User: The target is a helix-turn-helix transcriptional regulator from Streptococcus hyointestinalis, paired with a 94-residue minibinder.

Target sequence: MGNFLESLSEWIKQTVKAAIKELLDLERAKDGNGLMNIKETCEFLGISTSCFEEHYRYKAGFPKELPAKRWSRYAIIEWLKRQY

Starting binder: SLLSKEEEREEILRKPEELVDEFFDEVQAKLAEIAKKPSDEAFDKLEKEAEKRVKKAYKKRVGNKNQKALQIILAGVRAFIRIYSAYVKALLAQ

Folding the sequences together gives this model.
């Protein structure tokens, strides 16, 4: 009785948490669609275009520019996490 | 900054997961008590009470956002109670 109760609780709890995590993942995909142009990238970073060109765009380790002058939102977020 | 915005978003979504942990532990303890002297009335009362408490805590800690997460939590609580009730009834029938 106690064994089944604990096992059932854990199974359902983990299933509920996984479903909520999927909501989080959908929100991230919806927000970022994956790519930003230079204006969006600067707004994302909270900096001017001049600051971006001088201090970010060409820095070693900063996410590389993709075709059509695009940057991956996800890649920039991962880069920011590594800076601190 | 955008890092702060992402951290706030994760915190908002993490709070439903924390509620899952807390409420499932609480419901588990109450189900264990009901199992000592089970009745349909006790299981039904627990289900109604647990749903009321989940809704209230969700509104207080998360607010009106992520209503799909709230519905998932409510469905999980109902399933937990109903499956265990069926299990107890099956044991009593043996």
């Amino acid at each position: 009785m106690g064994n089944f109760l604990e096992s059932l609780s854990e199974w359902i709890k983990q299933t509920v948490k996984a479903a909520i995590k999927e909501l989080l993942d959908l929100e991230r995909a919806k927000d970022g669609n994956g790519l930003m142009n230079i204006k969006e990238t600067c707004e994302f970073l909270g900096i001017s275009t001049s600051c971006f060109e001088e201090h970010y765009r060409y820095k070693a380790g900063f996410p590389k520019e993709l075709p059509a002058k695009r940057w991956s939102r996800y890649a920039i977020i991962e880069w920011l996490k590594r800076q601190y | 900054s955008l890092l702060s915005k992402e951290e706030e978003r994760e915190e908002i979504l993490r709070k439903p997961e924390e509620l899952v942990d807390e409420f499932f532990d609480e419901v588990q303890a109450k189900l264990a008590e009901i199992a000592k002297k089970p009745s349909d009335e006790a299981f039904d009362k627990l289900e109604k009470e647990a749903e009321k408490r989940v809704k209230k805590a969700y509104k207080k800690r998360v607010g009106n956002k992520n209503q799909k997460a709230l519905q998932i939590i409510l469905a999980g609580v109902r399933a937990f109670i109903r499956i265990y009730s069926a299990y107890v009834k099956a044991l009593l029938a043996q």

Where is the site?

Model: Mainly along the target's N-terminal helical stretch, where hydrophobic L5, L8, I12, V16 and I20 lie beside polar S9, K13 and K17. Binder helices 1 and 3 rest against it. All structures and binding changes here are computed predictions, not measurements.

User: Call the best design so far the reference, and apply each round's swaps to it. Which direction does binding move with E10A?

Model: Nowhere; predicted binding stays about flat. Binder E10, in helix 1, only grazes target R28, and alanine makes no lasting contact, so there seems little to lose. The starting binder remains the reference.

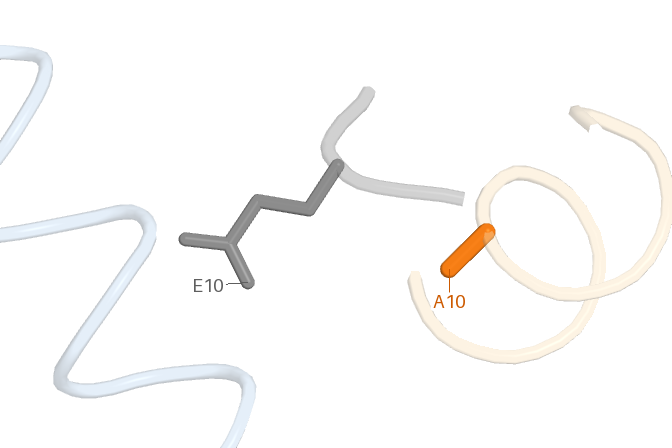
E10A, with no target residue near enough to draw; close-ups show old side chains in gray, new ones in orange and target residues in blue. Throughout, dashed lines are the polar contacts of just the one model drawn; the text counts only contacts that most of the models share.

User: Does Q28H confer improved recognition of the target?

Model: No, predicted recognition worsens. Binder Q28, in helix 1, lies against target L5 and E6 and hydrogen-bonds to S9, whereas histidine keeps only E6. Binder Y87 gains target L5, but binder L31 and F80 lose it, and binder Y84 loses target F4. The rigid ring probably cannot reproduce glutamine's hydrogen bond and unsettles nearby packing. The swap is dropped.

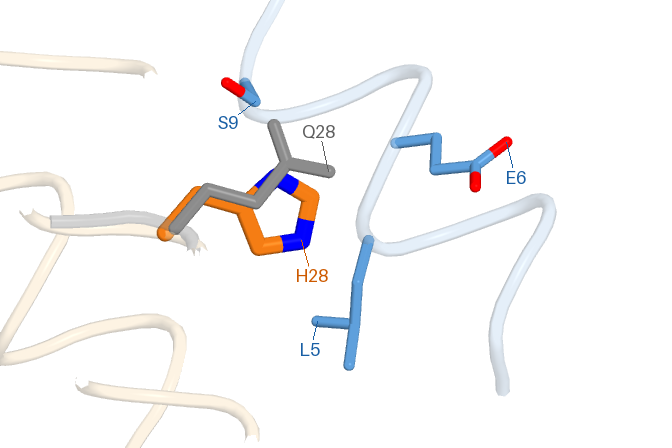
Q28H beside target L5, E6 and S9.

User: True or false: F24D+A69M binds less tightly than the reference.

Model: True, it is predicted to bind far less tightly. In the reference, helix 1's F24 meets target I12 and K13, and helix 3's A69 meets target I20. The variant cannot be placed reliably, so its contacts are unknown. Burying aspartate's charge could be costly, and methionine could crowd alanine's space, but neither can be blamed alone. Both are discarded.

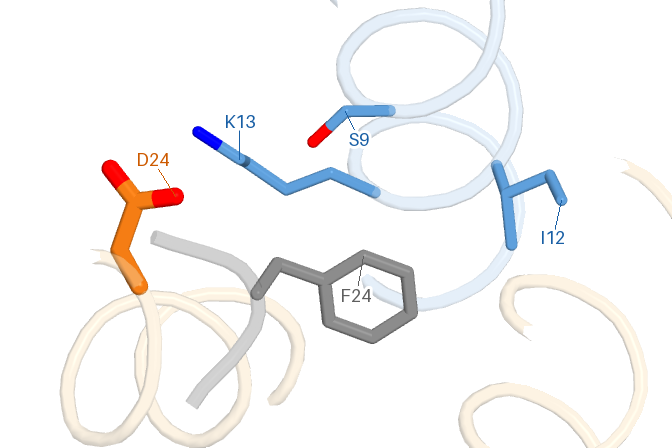
F24D overlaid on the reference pose, with target S9, I12 and K13.

User: Characterise the effect of Y87M on binding.

Model: Neutral: modelled binding is essentially unaltered. Binder Y87, in helix 3, covers target M1 and F4. Methionine retains only F4, and elsewhere binder R9 loses its salt bridge to target D31. A flexible hydrophobic side chain appears adequate at this edge, but the reference keeps tyrosine.

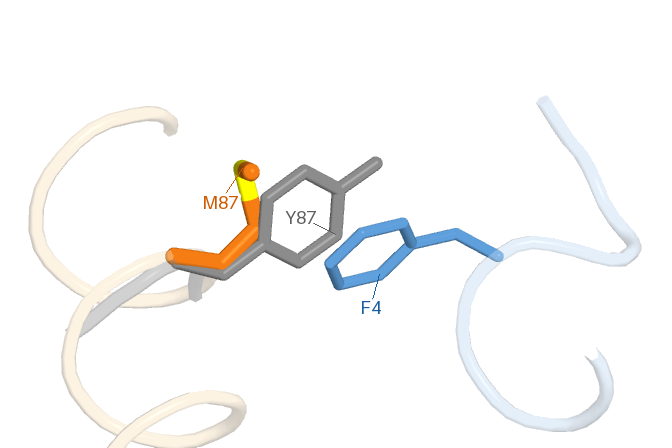
Y87M next to target F4.

User: Which way does binding move with E17D?

Model: It stays about level in the prediction. Binder E17, in helix 1, just brushes target K17 and K21. The shorter aspartate settles against K17 without a salt bridge, which may be why exchanging acids achieves little. The reference stands.

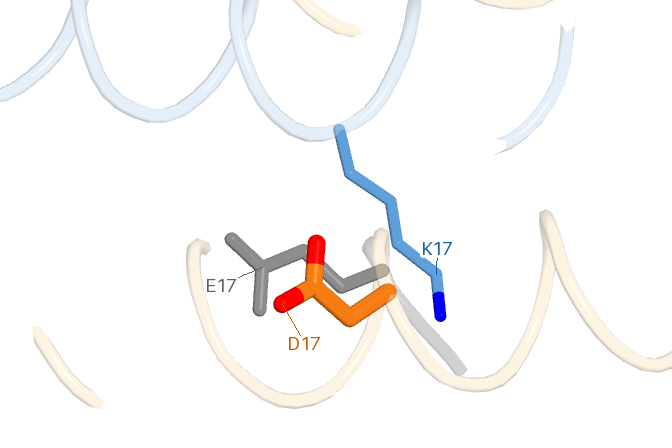
E17D with target K17.

User: Does E17R improve recognition?

Model: No; computed recognition is much the same. Arginine trades those faint lysine contacts for packing against target I20, while binder Q28 adds packing with target S9. Since reversing the charge matters so little, charge probably isn't decisive at this position. The swap is not kept.

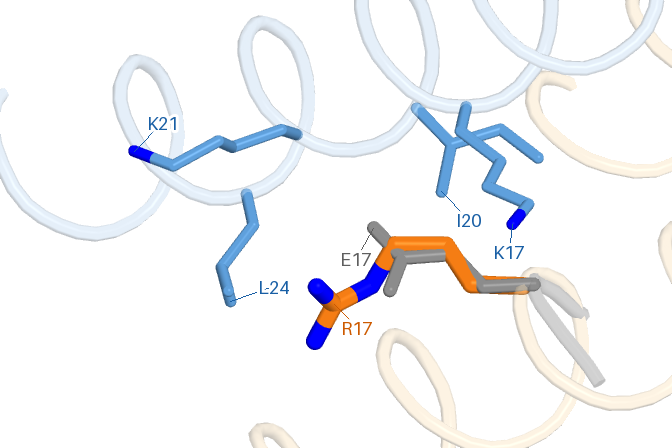
E17R among target K17, I20, K21 and L24.

User: True or false: E6Y+D25S binds less tightly than the reference.

Model: False; predicted binding is roughly equal. In helix 1, binder E6 touches target I77 and binder D25 forms a salt bridge with target K13, while neither replacement holds a contact. Binder D21 picks up a salt bridge to that lysine, possibly compensating. Neither swap carries forward.

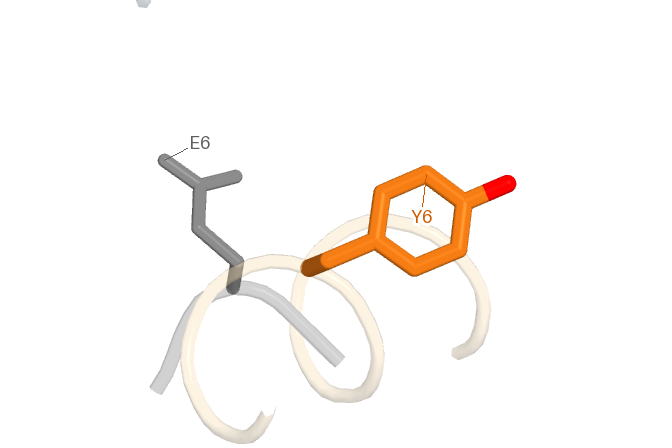
E6Y, with no target residue close enough to show.

User: How would you characterise the effect of F80L+Y87F?

Model: Neutral: expected binding hardly changes. Both sit in helix 3. Binder L80 keeps target L8, S9 and I12 but loses L5, and binder F87 keeps target F4 but loses M1. Binder Q28 adds packing with target S9. Both replacements remain hydrophobic, which plausibly preserves enough of the patch. The reference is unchanged.

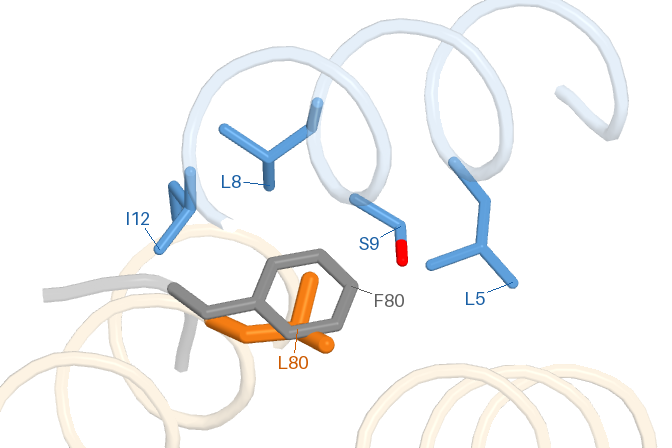
F80L facing target L5, L8, S9 and I12.

User: Which direction does binding take with E17Y+Y84F?

Model: Upward, by prediction. Where glutamate hardly reaches the target, binder Y17 lies against target K17 and I20 and hydrogen-bonds to the K17 backbone. In helix 3, F84 keeps tyrosine's contacts with target F4 and L5 and adds M1. Binder Q28 shifts some packing from target E6 to S9.

A ring at 17 can cover isoleucine and lysine's hydrocarbon stem, while shedding the hydroxyl at 84 may suit its nonpolar surroundings. Either or both could be responsible, and both enter the new reference.

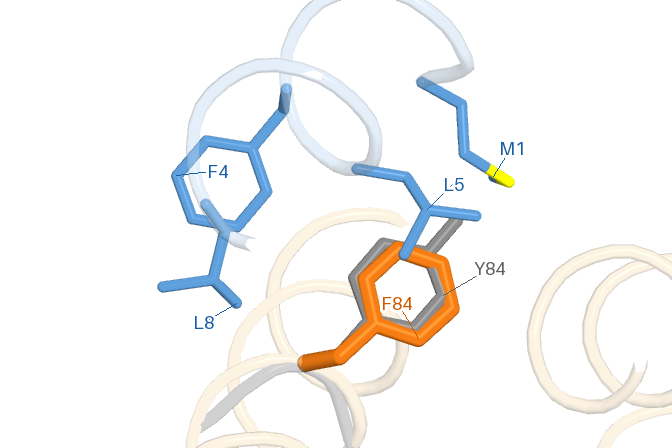
Y84F with target M1, F4, L5 and L8.

User: Does L13Q give better recognition?

Model: No; modelled recognition is largely unaffected. Helix 1's L13 rests on target L24, whereas glutamine only skims L24 and R28. Binder Y17 loses its backbone hydrogen bond, binder F24 gains target V16, and binder R9 nears the similarly charged target R73. These shifts may be minor or offset one another. Leucine stays.

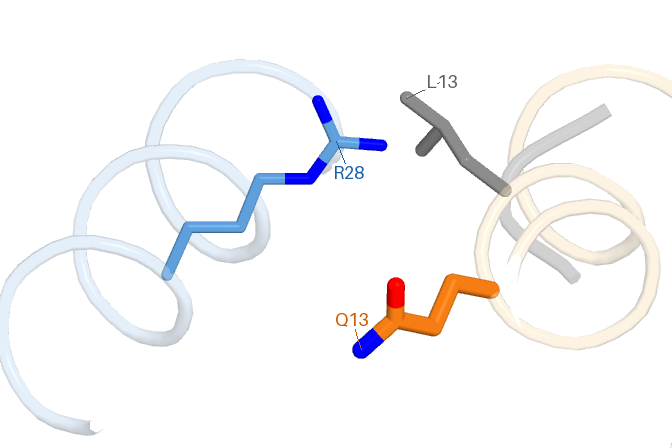
L13Q near target R28.

User: True or false: D25W+A79G weakens binding relative to the reference.

Model: False; computed binding is about equal. Tryptophan gives up binder D25's salt bridge to target K13 and finds no stable partner, again suggesting that the bridge is dispensable. In helix 3, position 79 only grazes target I12 as either alanine or glycine. Binder Q28 regains target E6. Neither swap is retained.

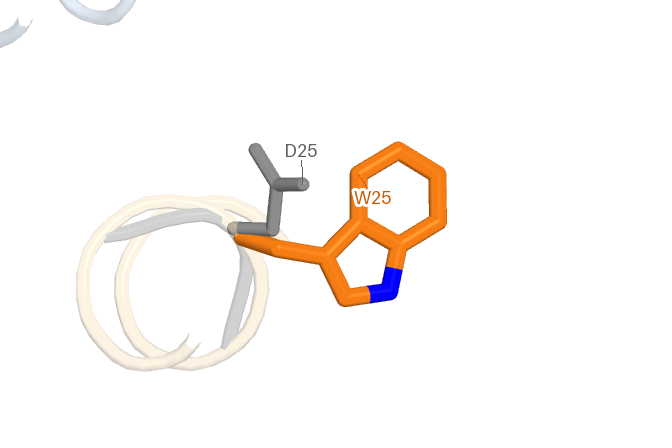
D25W, with no target residue within drawing distance.

User: Characterise what L2P does to binding.

Model: It is neutral in the prediction. Binder L2 has only a glancing contact with target Y74 in the reference, and proline has no lasting one. Proline often disrupts helices, but is probably tolerated this near the start of helix 1. The reference holds.

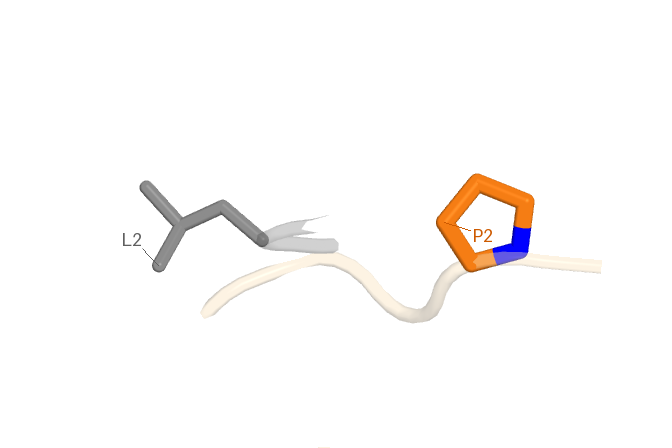
L2P, with no target residue near enough to appear.

User: Where does binding go with R9N+F84V?

Model: Nowhere much, as modelled. Helix 1's R9 just brushes target R28, while asparagine packs against L24 and R28 and hydrogen-bonds to the latter. Binder V84 keeps target L5 but loses M1 and F4. Packing also lapses between binder Q28 and target S9, and between binder F80 and target L5. Gains at one end may cancel losses at the other. The pair is set aside.

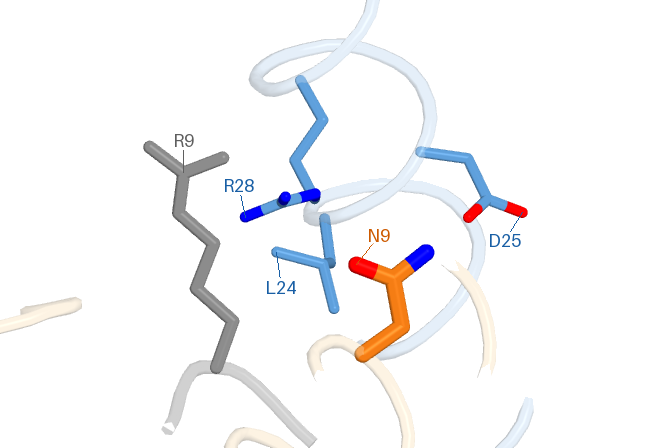
R9N beside target L24, D25 and R28.

User: Does D21Y+I72V confer improved recognition?

Model: No; predicted recognition is about the same. In helix 1, Y21 replaces the salt bridge to target K17 with a hydrogen bond and packing along K13 and K17. In helix 3, the smaller V72 holds target V16 and I20 but loses A19 and L23. Binder V20 and K68 lose target K17 and L23, respectively. This looks like an even exchange, and the reference stays.

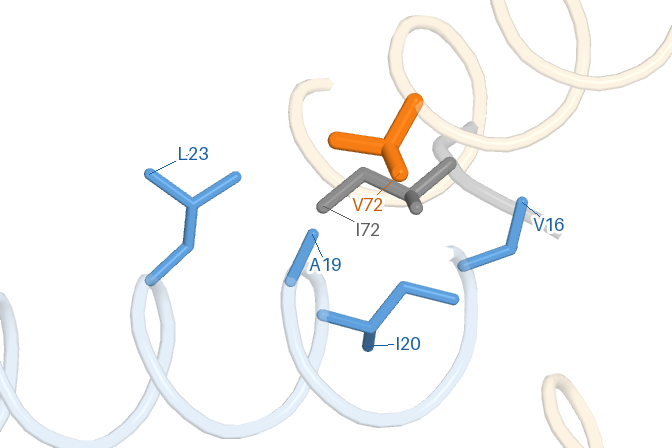
I72V with target V16, A19, I20 and L23.

User: True or false: Y17F+L19I binds less tightly than the reference.

Model: False; it is predicted to bind more tightly. Binder F17 gives up tyrosine's hydrogen bond to the target backbone, keeps target K17 and I20, and adds K21. That suggests the ring matters more than the hydroxyl. Position 19, also in helix 1, has no regular target contact before or after, but could act indirectly, so the credit cannot be divided. Binder K5 also gains a backbone hydrogen bond with target R28. This variant becomes the reference.

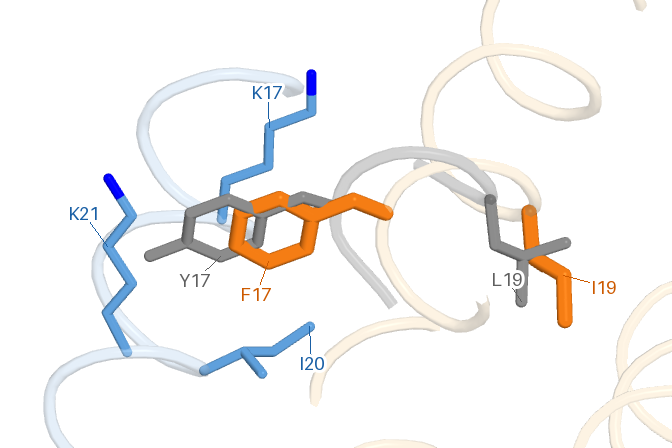
Y17F+L19I with target K17, I20 and K21.

User: Characterise the effect of P16S.

Model: Favourable: predicted binding improves. Binder P16 makes no lasting target contact, whereas serine nestles against target I20. Proline lacks the amide hydrogen that helices use, so replacing it may also let helix 1 settle differently.

Contacts do rearrange earlier in that helix. Binder K5 trades its hydrogen bond with target R28 for a salt bridge to target D31, and binder E6 forms one with target R28. Binder R9 loses its packing with target L24 and its bridge to target D25, and approaches the like-charged target R28. The swap joins the reference.

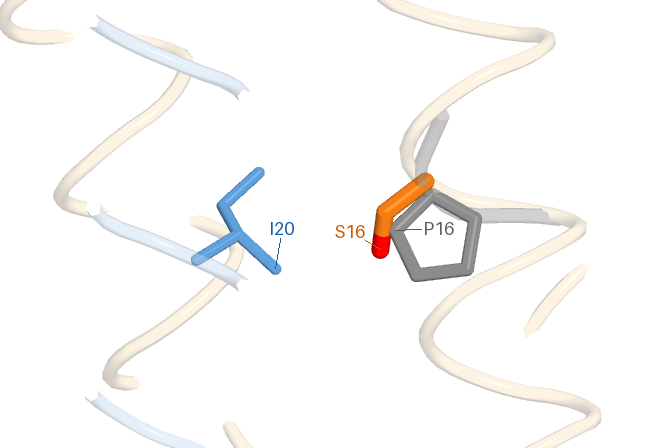
P16S next to target I20.

User: Which direction does binding move with K59A+K65R?

Model: It stays roughly flat in the prediction. Binder position 59 is in helix 2 and 65 is in a loop. Neither engages the target before or after, which probably explains the indifference. Both lysines stay.

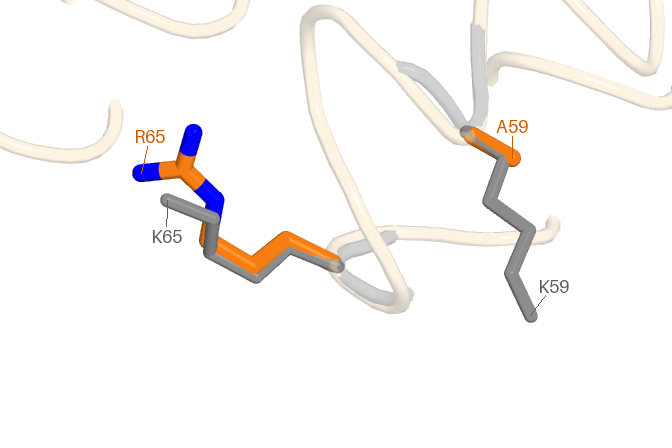
K59A+K65R, with no target residue close enough to draw.

User: Does K56A improve recognition?

Model: No; computed recognition is essentially unaffected. This binder position is also in helix 2, and neither lysine nor alanine holds a target contact there. The reference is unchanged.

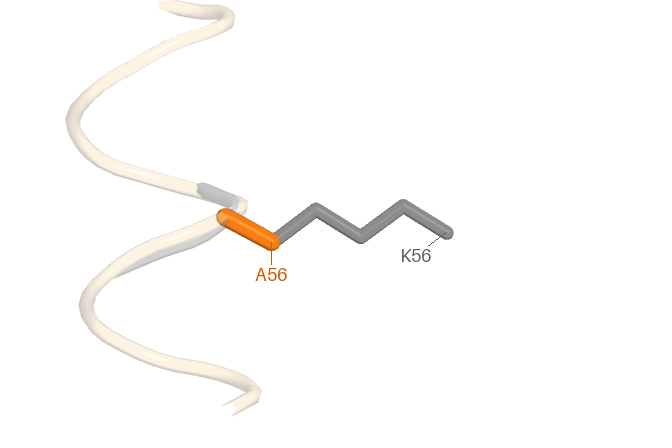
K56A, with no target residue near enough to show.

User: Which design is best overall?

Model: The one carrying P16S+E17F+L19I+Y84F relative to the start, which it far surpasses in predicted binding. Its interface is modelled with confidence.

Final binder: SLLSKEEEREEILRKSFEIVDEFFDEVQAKLAEIAKKPSDEAFDKLEKEAEKRVKKAYKKRVGNKNQKALQIILAGVRAFIRIFSAYVKALLAQ

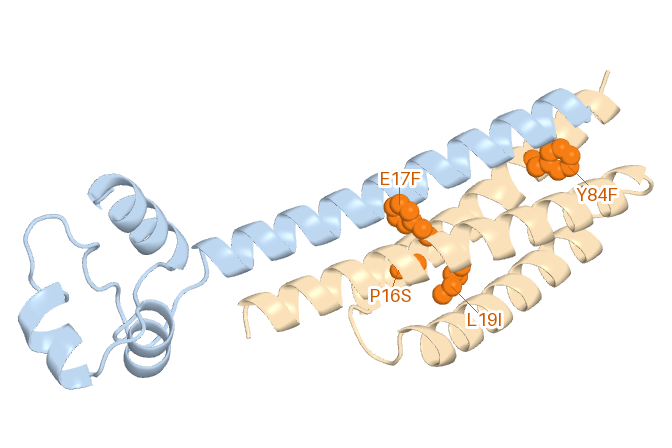
The whole final complex, with the target pale blue, the binder pale orange and side chains that differ from the start as orange spheres.

User: What does this target want from a binder?

Model: The predictions favour a continuous hydrophobic surface along the target's N-terminal helix. Binder L31, F80, I83, F84 and Y87 cover target M1, F4, L5 and L8, while binder V20, F24, I72 and I73 cover target I12, V16 and I20. The improved designs have an aromatic ring at binder 17 and phenylalanine at 84, later joined by isoleucine at 19, though each arrives with another swap. Serine in place of proline at 16 helps on its own.

Among polar contacts, the predictions favour binder Q28, with its hydrogen bond to target S9, over histidine. Salt bridges from binder D21 and D25 appear replaceable, and smaller hydrophobic side chains at 72, 80, 84 and 87 are tolerated in the variants tried. The models argue most strongly against combining a charge at binder 24 with extra bulk at 69, and show no benefit from changing the binder's lysines at 56, 59 and 65, which lie outside the interface.